Engineer: The target is an EsaB/YukD family protein from Lachnospiraceae.

Target sequence: MILVDIYIPSVDKNYDFQVNENISVDNLTMEISEMIGNETKSGKIRETEDFMLCSLDQNKVLKKYNTLKDCGIKNGSRLMLV

Starting minibinder: NDEISESDLAMLRIVASAAREVVEGKGLSEEAFEKLADKLEGEVKSRKAREVIRILRRIVRASN

Structure prediction before any mutation:
């Protein structure tokens, strides 16, 4: 389990997310999308899975089918979901 | 002003969508993206929105 900071500009909030480092980027993006959708339940439809997860520390897009570990993501890593 | 307005959010979504197209190789050139990002960076009002656009520009540059 690692703790990551995820900034989401669409809601202008940072979230601390404790996740298994062996989770795929694709699955993590889905979990974050569900969390945001639950938080904004006032009729908003679920967004597509077209979100892009980026590392602010590495200045790159994380590949969907890699794990966080494969991408070099560790405790205290800073991510952005756009 | 640090607050991100709805207008700024709309512009961020435009820049993020364009960045995704460049990174995913979907036909948008880095040059076209940079012109769009440069224009919208000048139009957003919040410092935080400008920072997000600058981050997206760095990500696109690093993808090449």
């Amino acid at each position: 389990m690692i703790l990551v900071d995820i900034y989401i500009p669409s809601v202008d909030k940072n979230y601390d997310f404790q996740v298994n480092e062996n989770i795929s980027v694709d699955n993590l993006t889905m979990e974050i999308s569900e969390m945001i959708g639950n938080e904004t339940k006032s009729g908003k439809i679920r967004e597509t899975e077209d979100f892009m997860l980026c590392s602010l520390d590495q200045n790159k897009v994380l590949k969907k089918y890699n794990t966080l570990k494969d991408c070099g993501i560790k405790n205290g890593s800073r991510l952005m979901l756009v | 002003n640090d607050e991100i307005s709805e207008s700024d959010l709309a512009m961020l979504r435009i820049v993020a969508s364009a960045a995704r197209e460049v990174v995913e190789g979907k036909g948008l050139s880095e040059e076209a993206f940079e012109k769009l990002a440069d224009k919208l960076e000048g139009e957003v009002k919040s410092r935080k929105a400008r920072e997000v656009i600058r981050i997206l520009r760095r990500i696109v540059r690093a993808s090449n």

Analyst: Every structure and outcome here comes from prediction, and none reflects a measured affinity.

Engineer: The first round is Arg58Ala, in the binder's third helix. What does the arginine touch?

Analyst: It only grazes the target's Asn59. The variant scores below the starting design, which remains the incumbent. Alanine makes no lasting contact, so even that light touch may be useful.

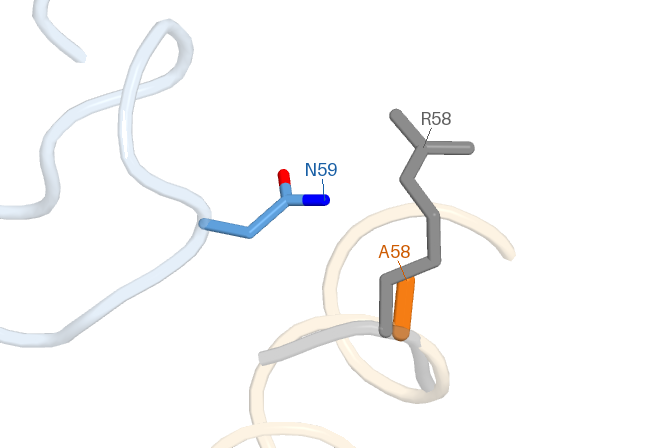
Arg58Ala beside the target's Asn59, with the old side chain gray, the new one orange and target residues blue. These views use one predicted model apiece and draw its polar contacts as dashes; only those that persist from model to model count as bonds in the text.

Engineer: What about Ile4Thr+Arg13Thr, in the binder's opening loop and first helix?

Analyst: Ile4 rests against the target's Asp12, and Arg13 brushes its Ser10. The pair scores far below the incumbent. Thr4 has no stable partner, Thr13 still brushes Ser10, and the binder's Ile55 loses the target's Met80. Lost packing is a plausible cause, though either substitution could be responsible.

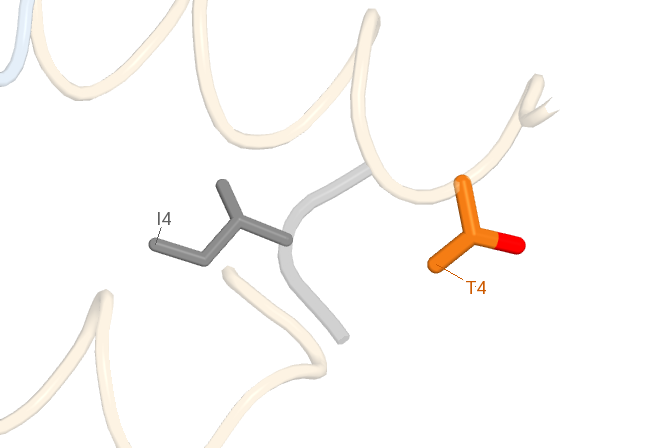
Ile4Thr, with the old binder laid onto the new pose and no target residue near enough to draw.

Engineer: Next is Val52Thr+Arg58Ala, both in the third helix.

Analyst: Val52 lies against the target's Tyr7 and Pro9, and Arg58 grazes its Asn59. This scores about level with the incumbent, which stays. Threonine, similar in shape to valine, keeps both partners, and Ala58 now meets Asn59. The binder's Arg13 gains a hydrogen bond to the target's Ser10 backbone, while its Ile55 loses the target's Met80. Gains and losses may cancel.

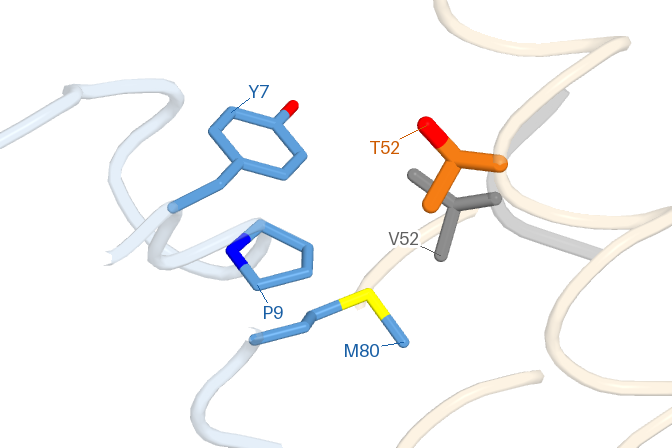
Val52Thr with the target's Tyr7, Pro9 and Met80.

Engineer: And Leu12Arg+Arg20Ala+Val52Thr?

Analyst: In the first helix, Leu12 skims the target's Pro9, while Arg20 lies against its Asp50 and Met52 and hydrogen-bonds to the Asp50 backbone. Val52 contacts the target's Tyr7 and Pro9. The result falls far below the incumbent, with no reliable placement of the binder. Removing Arg20's long side chain is one suspect, and adding charge at binder position 12 is another.

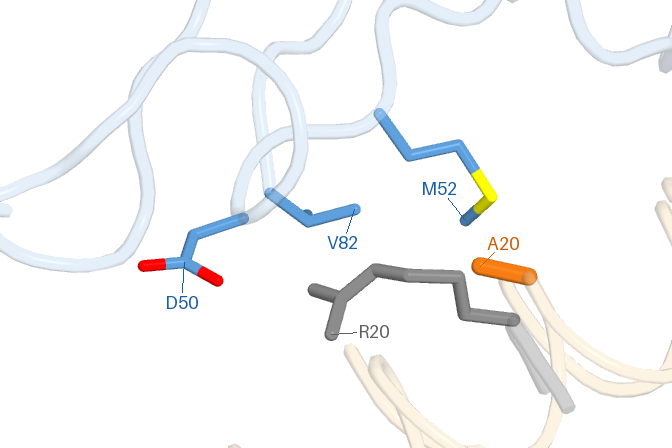
Arg20Ala with the target's Asp50, Met52 and Val82.

Engineer: How does Met11Lys fare, in the first helix?

Analyst: Met11 has no consistent contact with the target. The variant scores above the incumbent and replaces it, so Lys11 carries forward. Lysine has no consistent partner either, so the contacts don't explain the gain. A charged side chain may simply suit a position outside the interface.

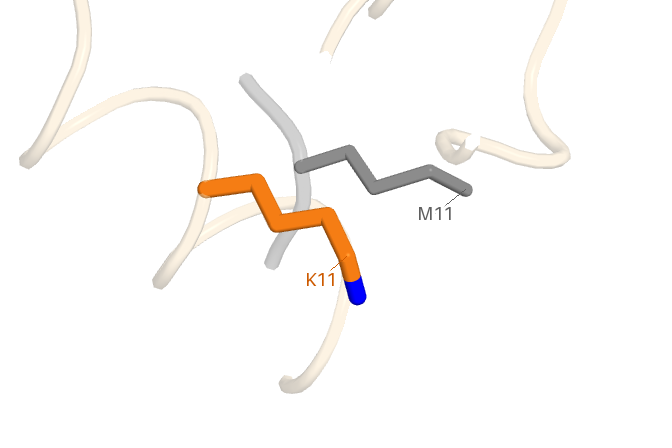
Met11Lys, with no target residue close enough to draw.

Engineer: On that background, what of Leu9His+Arg13Ile+Val23Leu?

Analyst: All are in the first helix. Leu9 touches the target's Ser10, Arg13 lies against its Arg46 despite their like charges, and Val23 meets its Val61. Together they score far below the incumbent. His9 keeps Ser10, but Ile13 has no regular partner and Leu23 hardly reaches Val61. Relieving the charge repulsion apparently isn't enough when packing is lost too.

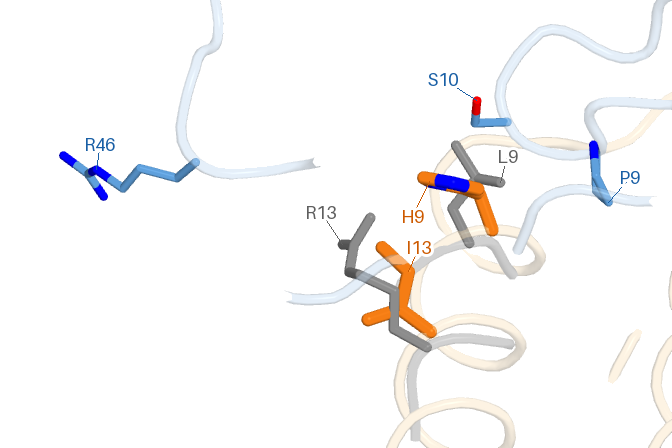
Leu9His and Arg13Ile with the target's Pro9, Ser10 and Arg46.

Engineer: Lys48Arg keeps the positive charge in the third helix. What happens?

Analyst: Lys48 both leans on the target's Asp12 and forms a salt bridge with it. Arginine scores below the incumbent. The bridge survives but the packing goes, suggesting that the broader guanidinium group fits less well here.

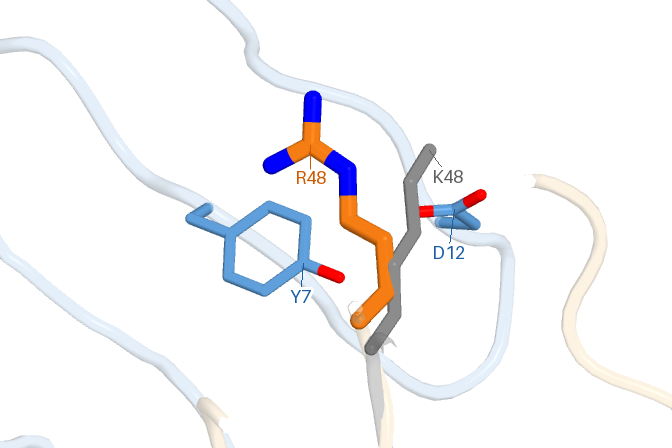
Lys48Arg with the target's Tyr7 and Asp12.

Engineer: What does Val52Thr do by itself?

Analyst: In this incumbent, Val52 sits against the target's Pro9 and Met80. The substitution scores below it. Threonine touches the target's Tyr7 and Pro9 but not Met80, although the binder's Leu9 and Arg13 gain contacts with the target's Val11 and Ser10, respectively. A hydroxyl probably suits this nonpolar patch less than a methyl does. The level result alongside Arg58Ala suggests the cost depends on context.

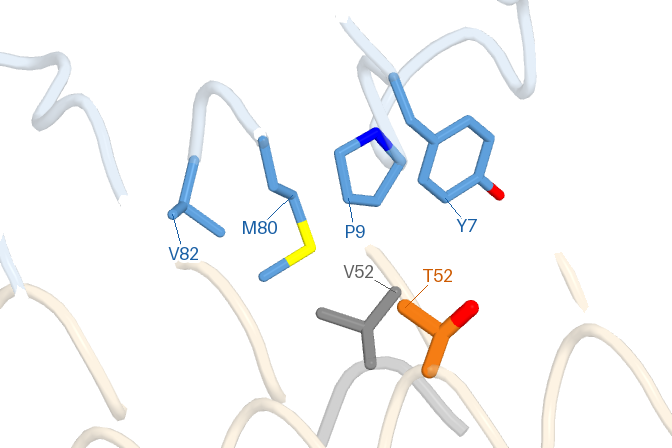
Val52Thr with the target's Tyr7, Pro9, Met80 and Val82.

Engineer: Now Leu9Thr+Ala16Met+Leu56Met.

Analyst: Leu9 contacts the target's Ser10, and Ala16, in the first helix, its Val82. Leu56, in the third, lightly touches the target's Met52, Met80 and Val82. This combination comes in below the incumbent. Thr9 only grazes Ser10, both methionines meet Val82, and Met16 also reaches the target's Pro9. The binder's Arg20 moves its backbone hydrogen bond from the target's Glu49 to Val82, and its Val52 loses Met80. Two long side chains may crowd the same patch.

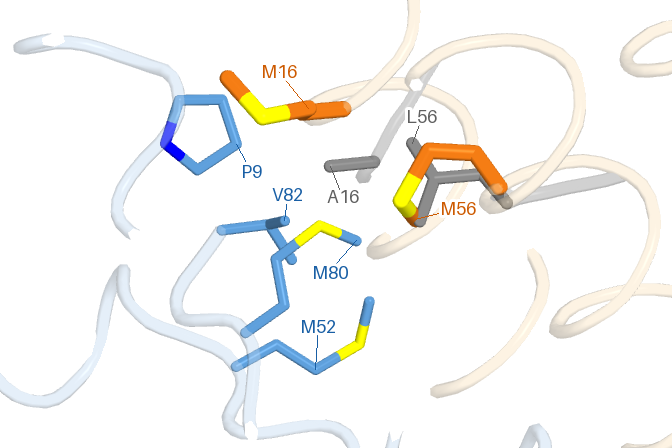
Ala16Met and Leu56Met with the target's Pro9, Met52, Met80 and Val82.

Engineer: What about Leu9Ile+Arg20Ile?

Analyst: Leu9 touches the target's Ser10, while Arg20 rests on its Met52 and hydrogen-bonds to its Glu49 backbone. The variant scores below the incumbent. The isoleucines keep Ser10 and Met52, but Ile20's side chain cannot donate a hydrogen bond, which is the likeliest cost.

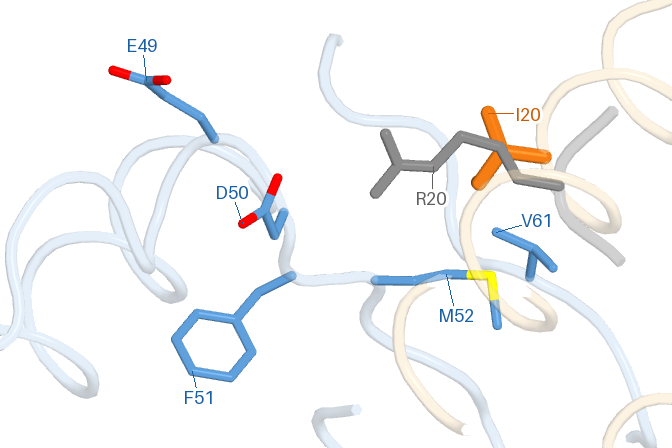
Arg20Ile with the target's Glu49, Asp50, Phe51, Met52 and Val61.

Engineer: And Leu12Glu+Ile59Tyr?

Analyst: Leu12 skims the target's Pro9, and Ile59, in the third helix, nestles against its Cys54, Asn59 and Lys60. The score lands far below the incumbent's, and the binding arrangement becomes uncertain. Tyrosine may be too large for that niche, or charge at binder position 12 may be unwelcome.

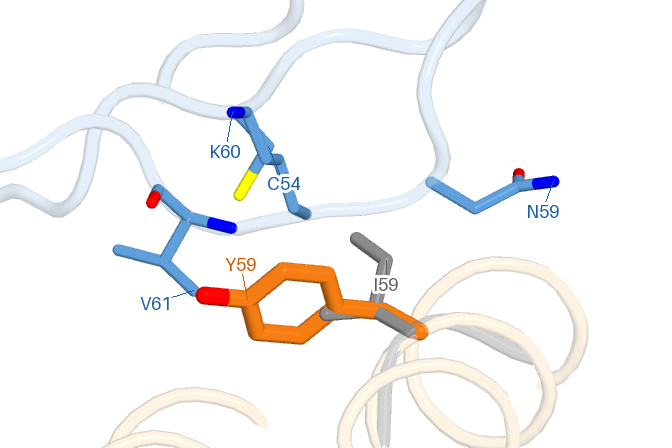
Ile59Tyr laid onto the earlier design's pose, with the target's Cys54, Asn59, Lys60 and Val61.

Engineer: Then comes Asp2Asn+Arg13Leu+Ile59Thr.

Analyst: Asp2, in the opening loop, grazes the target's Asp12. Arg13 lies against its Arg46, and Ile59 against its Cys54, Asn59 and Lys60. These score far below the incumbent, with no dependable pose. Smaller, polar threonine might underfill the isoleucine's niche, though Leu13 could also be to blame.

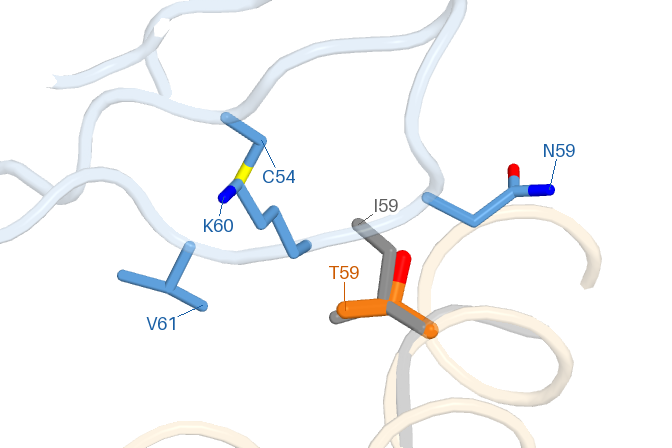
Ile59Thr laid onto the earlier design's pose, with the target's Cys54, Asn59, Lys60 and Val61.

Engineer: How about Leu9Glu+Arg13His+Ala62Met?

Analyst: Leu9 touches the target's Ser10, Arg13 its Arg46, and Ala62, late in the third helix, just reaches its Asn59. The trio scores above the incumbent, and all three carry forward. Glu9 keeps Ser10, adds the target's Lys41, hydrogen-bonds to its Ser42 and forms a salt bridge with Arg46. His13 hydrogen-bonds to Arg46, and Met62 settles against Asn59. The binder's Glu6 also meets Lys41 and Ser42. An acid and a mostly neutral histidine plausibly suit this positive loop better than leucine and arginine, but no substitution can claim the gain alone.

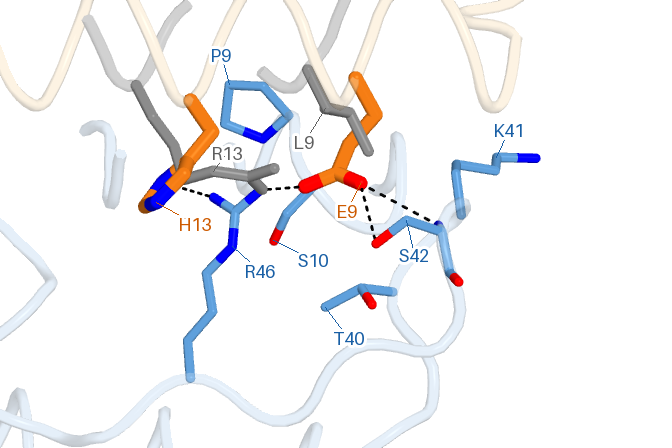
Leu9Glu and Arg13His with the target's Pro9, Ser10, Thr40, Lys41, Ser42 and Arg46.

Engineer: From there, what does Ala16Leu do?

Analyst: Ala16 sits against the target's Val82. Leucine scores far below the incumbent and leaves no trustworthy pose. Methionine here still allowed one, so leucine's branched shape may be the difficulty, more than size alone.

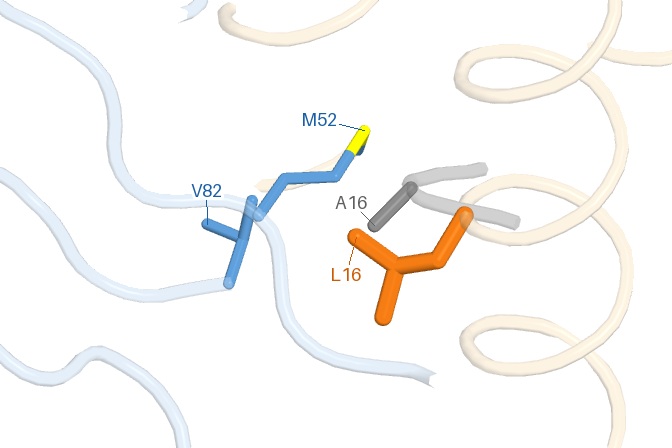
Ala16Leu with the target's Met52 and Val82.

Engineer: And Ala16Gln+Lys48Ser?

Analyst: Ala16 has that Val82 contact, and Lys48 its salt bridge to the target's Asp12. This pair scores above the incumbent and takes its place. Gln16 lies against the target's Met52 and Val82 and hydrogen-bonds to the backbones of its Asp50 and Val82. Ser48 only brushes the target's Tyr7 and Asp12. The binder's Ile4 leaves Asp12, and its Glu9 shifts from Ser10 toward the target's Thr40 and Lys41. Glutamine's slender stem and amide tip seem well matched to this site, although serine's share is unresolved.

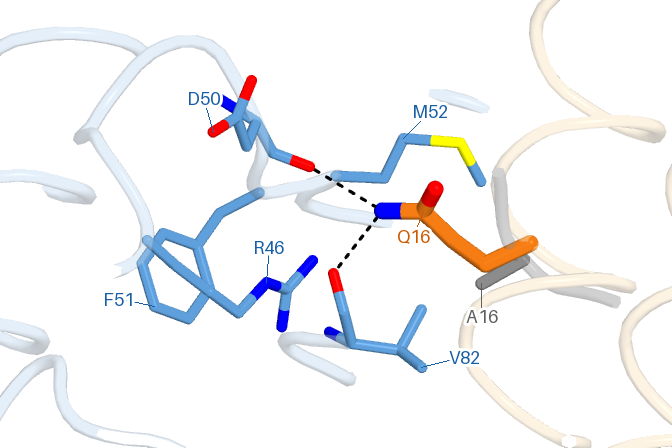
Ala16Gln with the target's Arg46, Asp50, Phe51, Met52 and Val82.

Engineer: What about Glu6Val+Gln16Asn+Val52Ala?

Analyst: Glu6, in the first helix, contacts the target's Lys41 and Ser42. Gln16 makes the backbone bonds just described, and Val52 meets the target's Pro9 and Met80. The variant scores far below the incumbent. Val6 has no steady partner, Asn16 keeps the Val82 bond but loses the Asp50 one, and Ala52 loses Met80. The binder's Glu3 also gives up a salt bridge to Lys41. Shorter side chains appear to lack the necessary reach, and one acid facing the positive loop is gone.

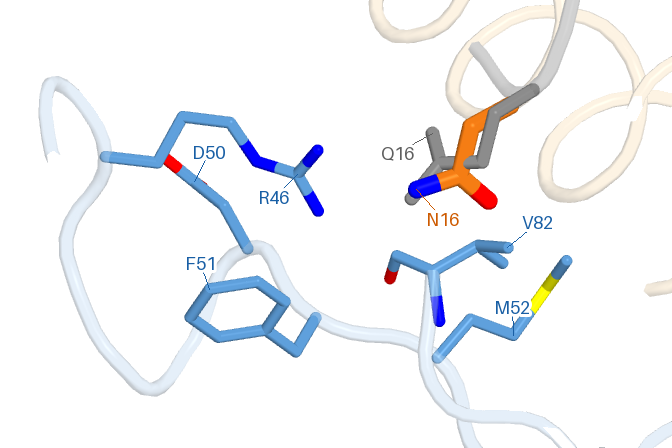
Gln16Asn with the target's Arg46, Asp50, Phe51, Met52 and Val82.

Engineer: And Asp2Lys+Ser48Asn+Arg58Tyr?

Analyst: Asp2 grazes the target's Asp12, Ser48 brushes its Tyr7 and Asp12, and Arg58 now rests on and hydrogen-bonds to its Asn59. The set scores far below the incumbent. Lys2 forms a salt bridge with Asp12, Asn48 bonds to the target's Ser10 backbone, and Tyr58 keeps the Asn59 hydrogen bond. However, the binder shifts, and its Glu3 and Glu6 lose the target's Lys41. The new bonds may come at the expense of a better overall fit.

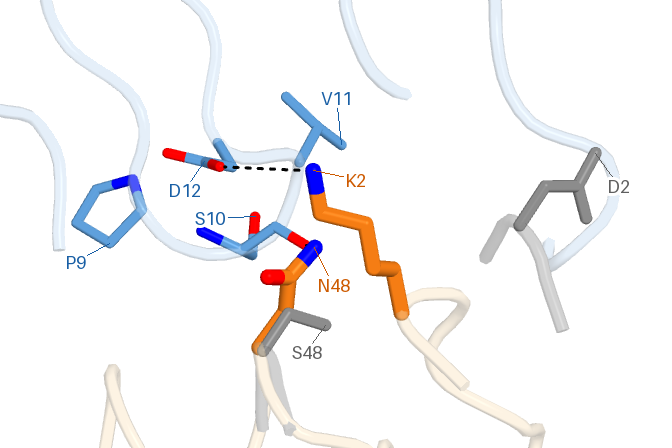
Ser48Asn and Asp2Lys, with the old binder laid onto the new pose, beside the target's Pro9, Ser10, Val11 and Asp12.

Engineer: Which design is best overall?

Analyst: The one carrying Leu9Glu+Met11Lys+Arg13His+Ala16Gln+Lys48Ser+Ala62Met. It scores far above the start, with a confidently predicted interface.

Final sequence: NDEISESDEAKLHIVQSAAREVVEGKGLSEEAFEKLADKLEGEVKSRSAREVIRILRRIVRMSN

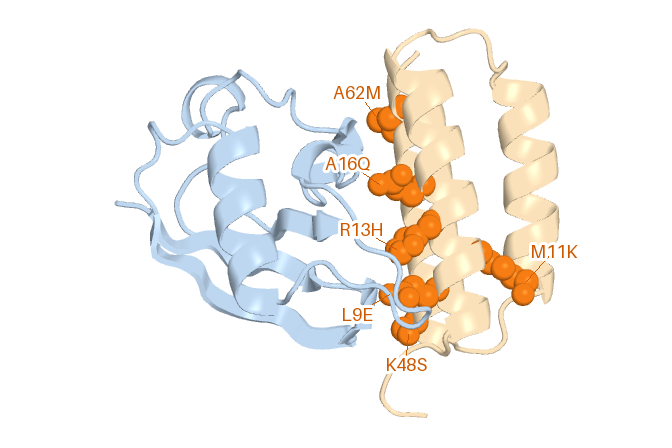
The final complex, with the target pale blue, the binder pale orange and side chains that differ from the start as orange spheres.

Engineer: So what does this target want from a binder?

Analyst: The predictions favor acids at binder positions 3, 6 and 9 and histidine at 13, facing the target's loop from Thr40 to Arg46. They favor Gln16 and Arg20, long side chains that lie on the target's Met52 and reach its backbone. Nonpolar packing completes the fit: the binder's Val23 on the target's Val61, Val52 on its Pro9 and Met80, Ile55 on its Leu56 and Met80, and Ile59 beside its Cys54. The binder's Arg58 and Met62 cover the target's Asn59, while Lys11 helps without a steady contact.

Single substitutions argue against leucine at binder position 16, arginine at 48, threonine at 52 and alanine at 58. Less certainly, since they came in combinations, the predictions disfavor charge at 12, aliphatic side chains at 13, shortening Gln16 or Arg20, and tyrosine or threonine at 59.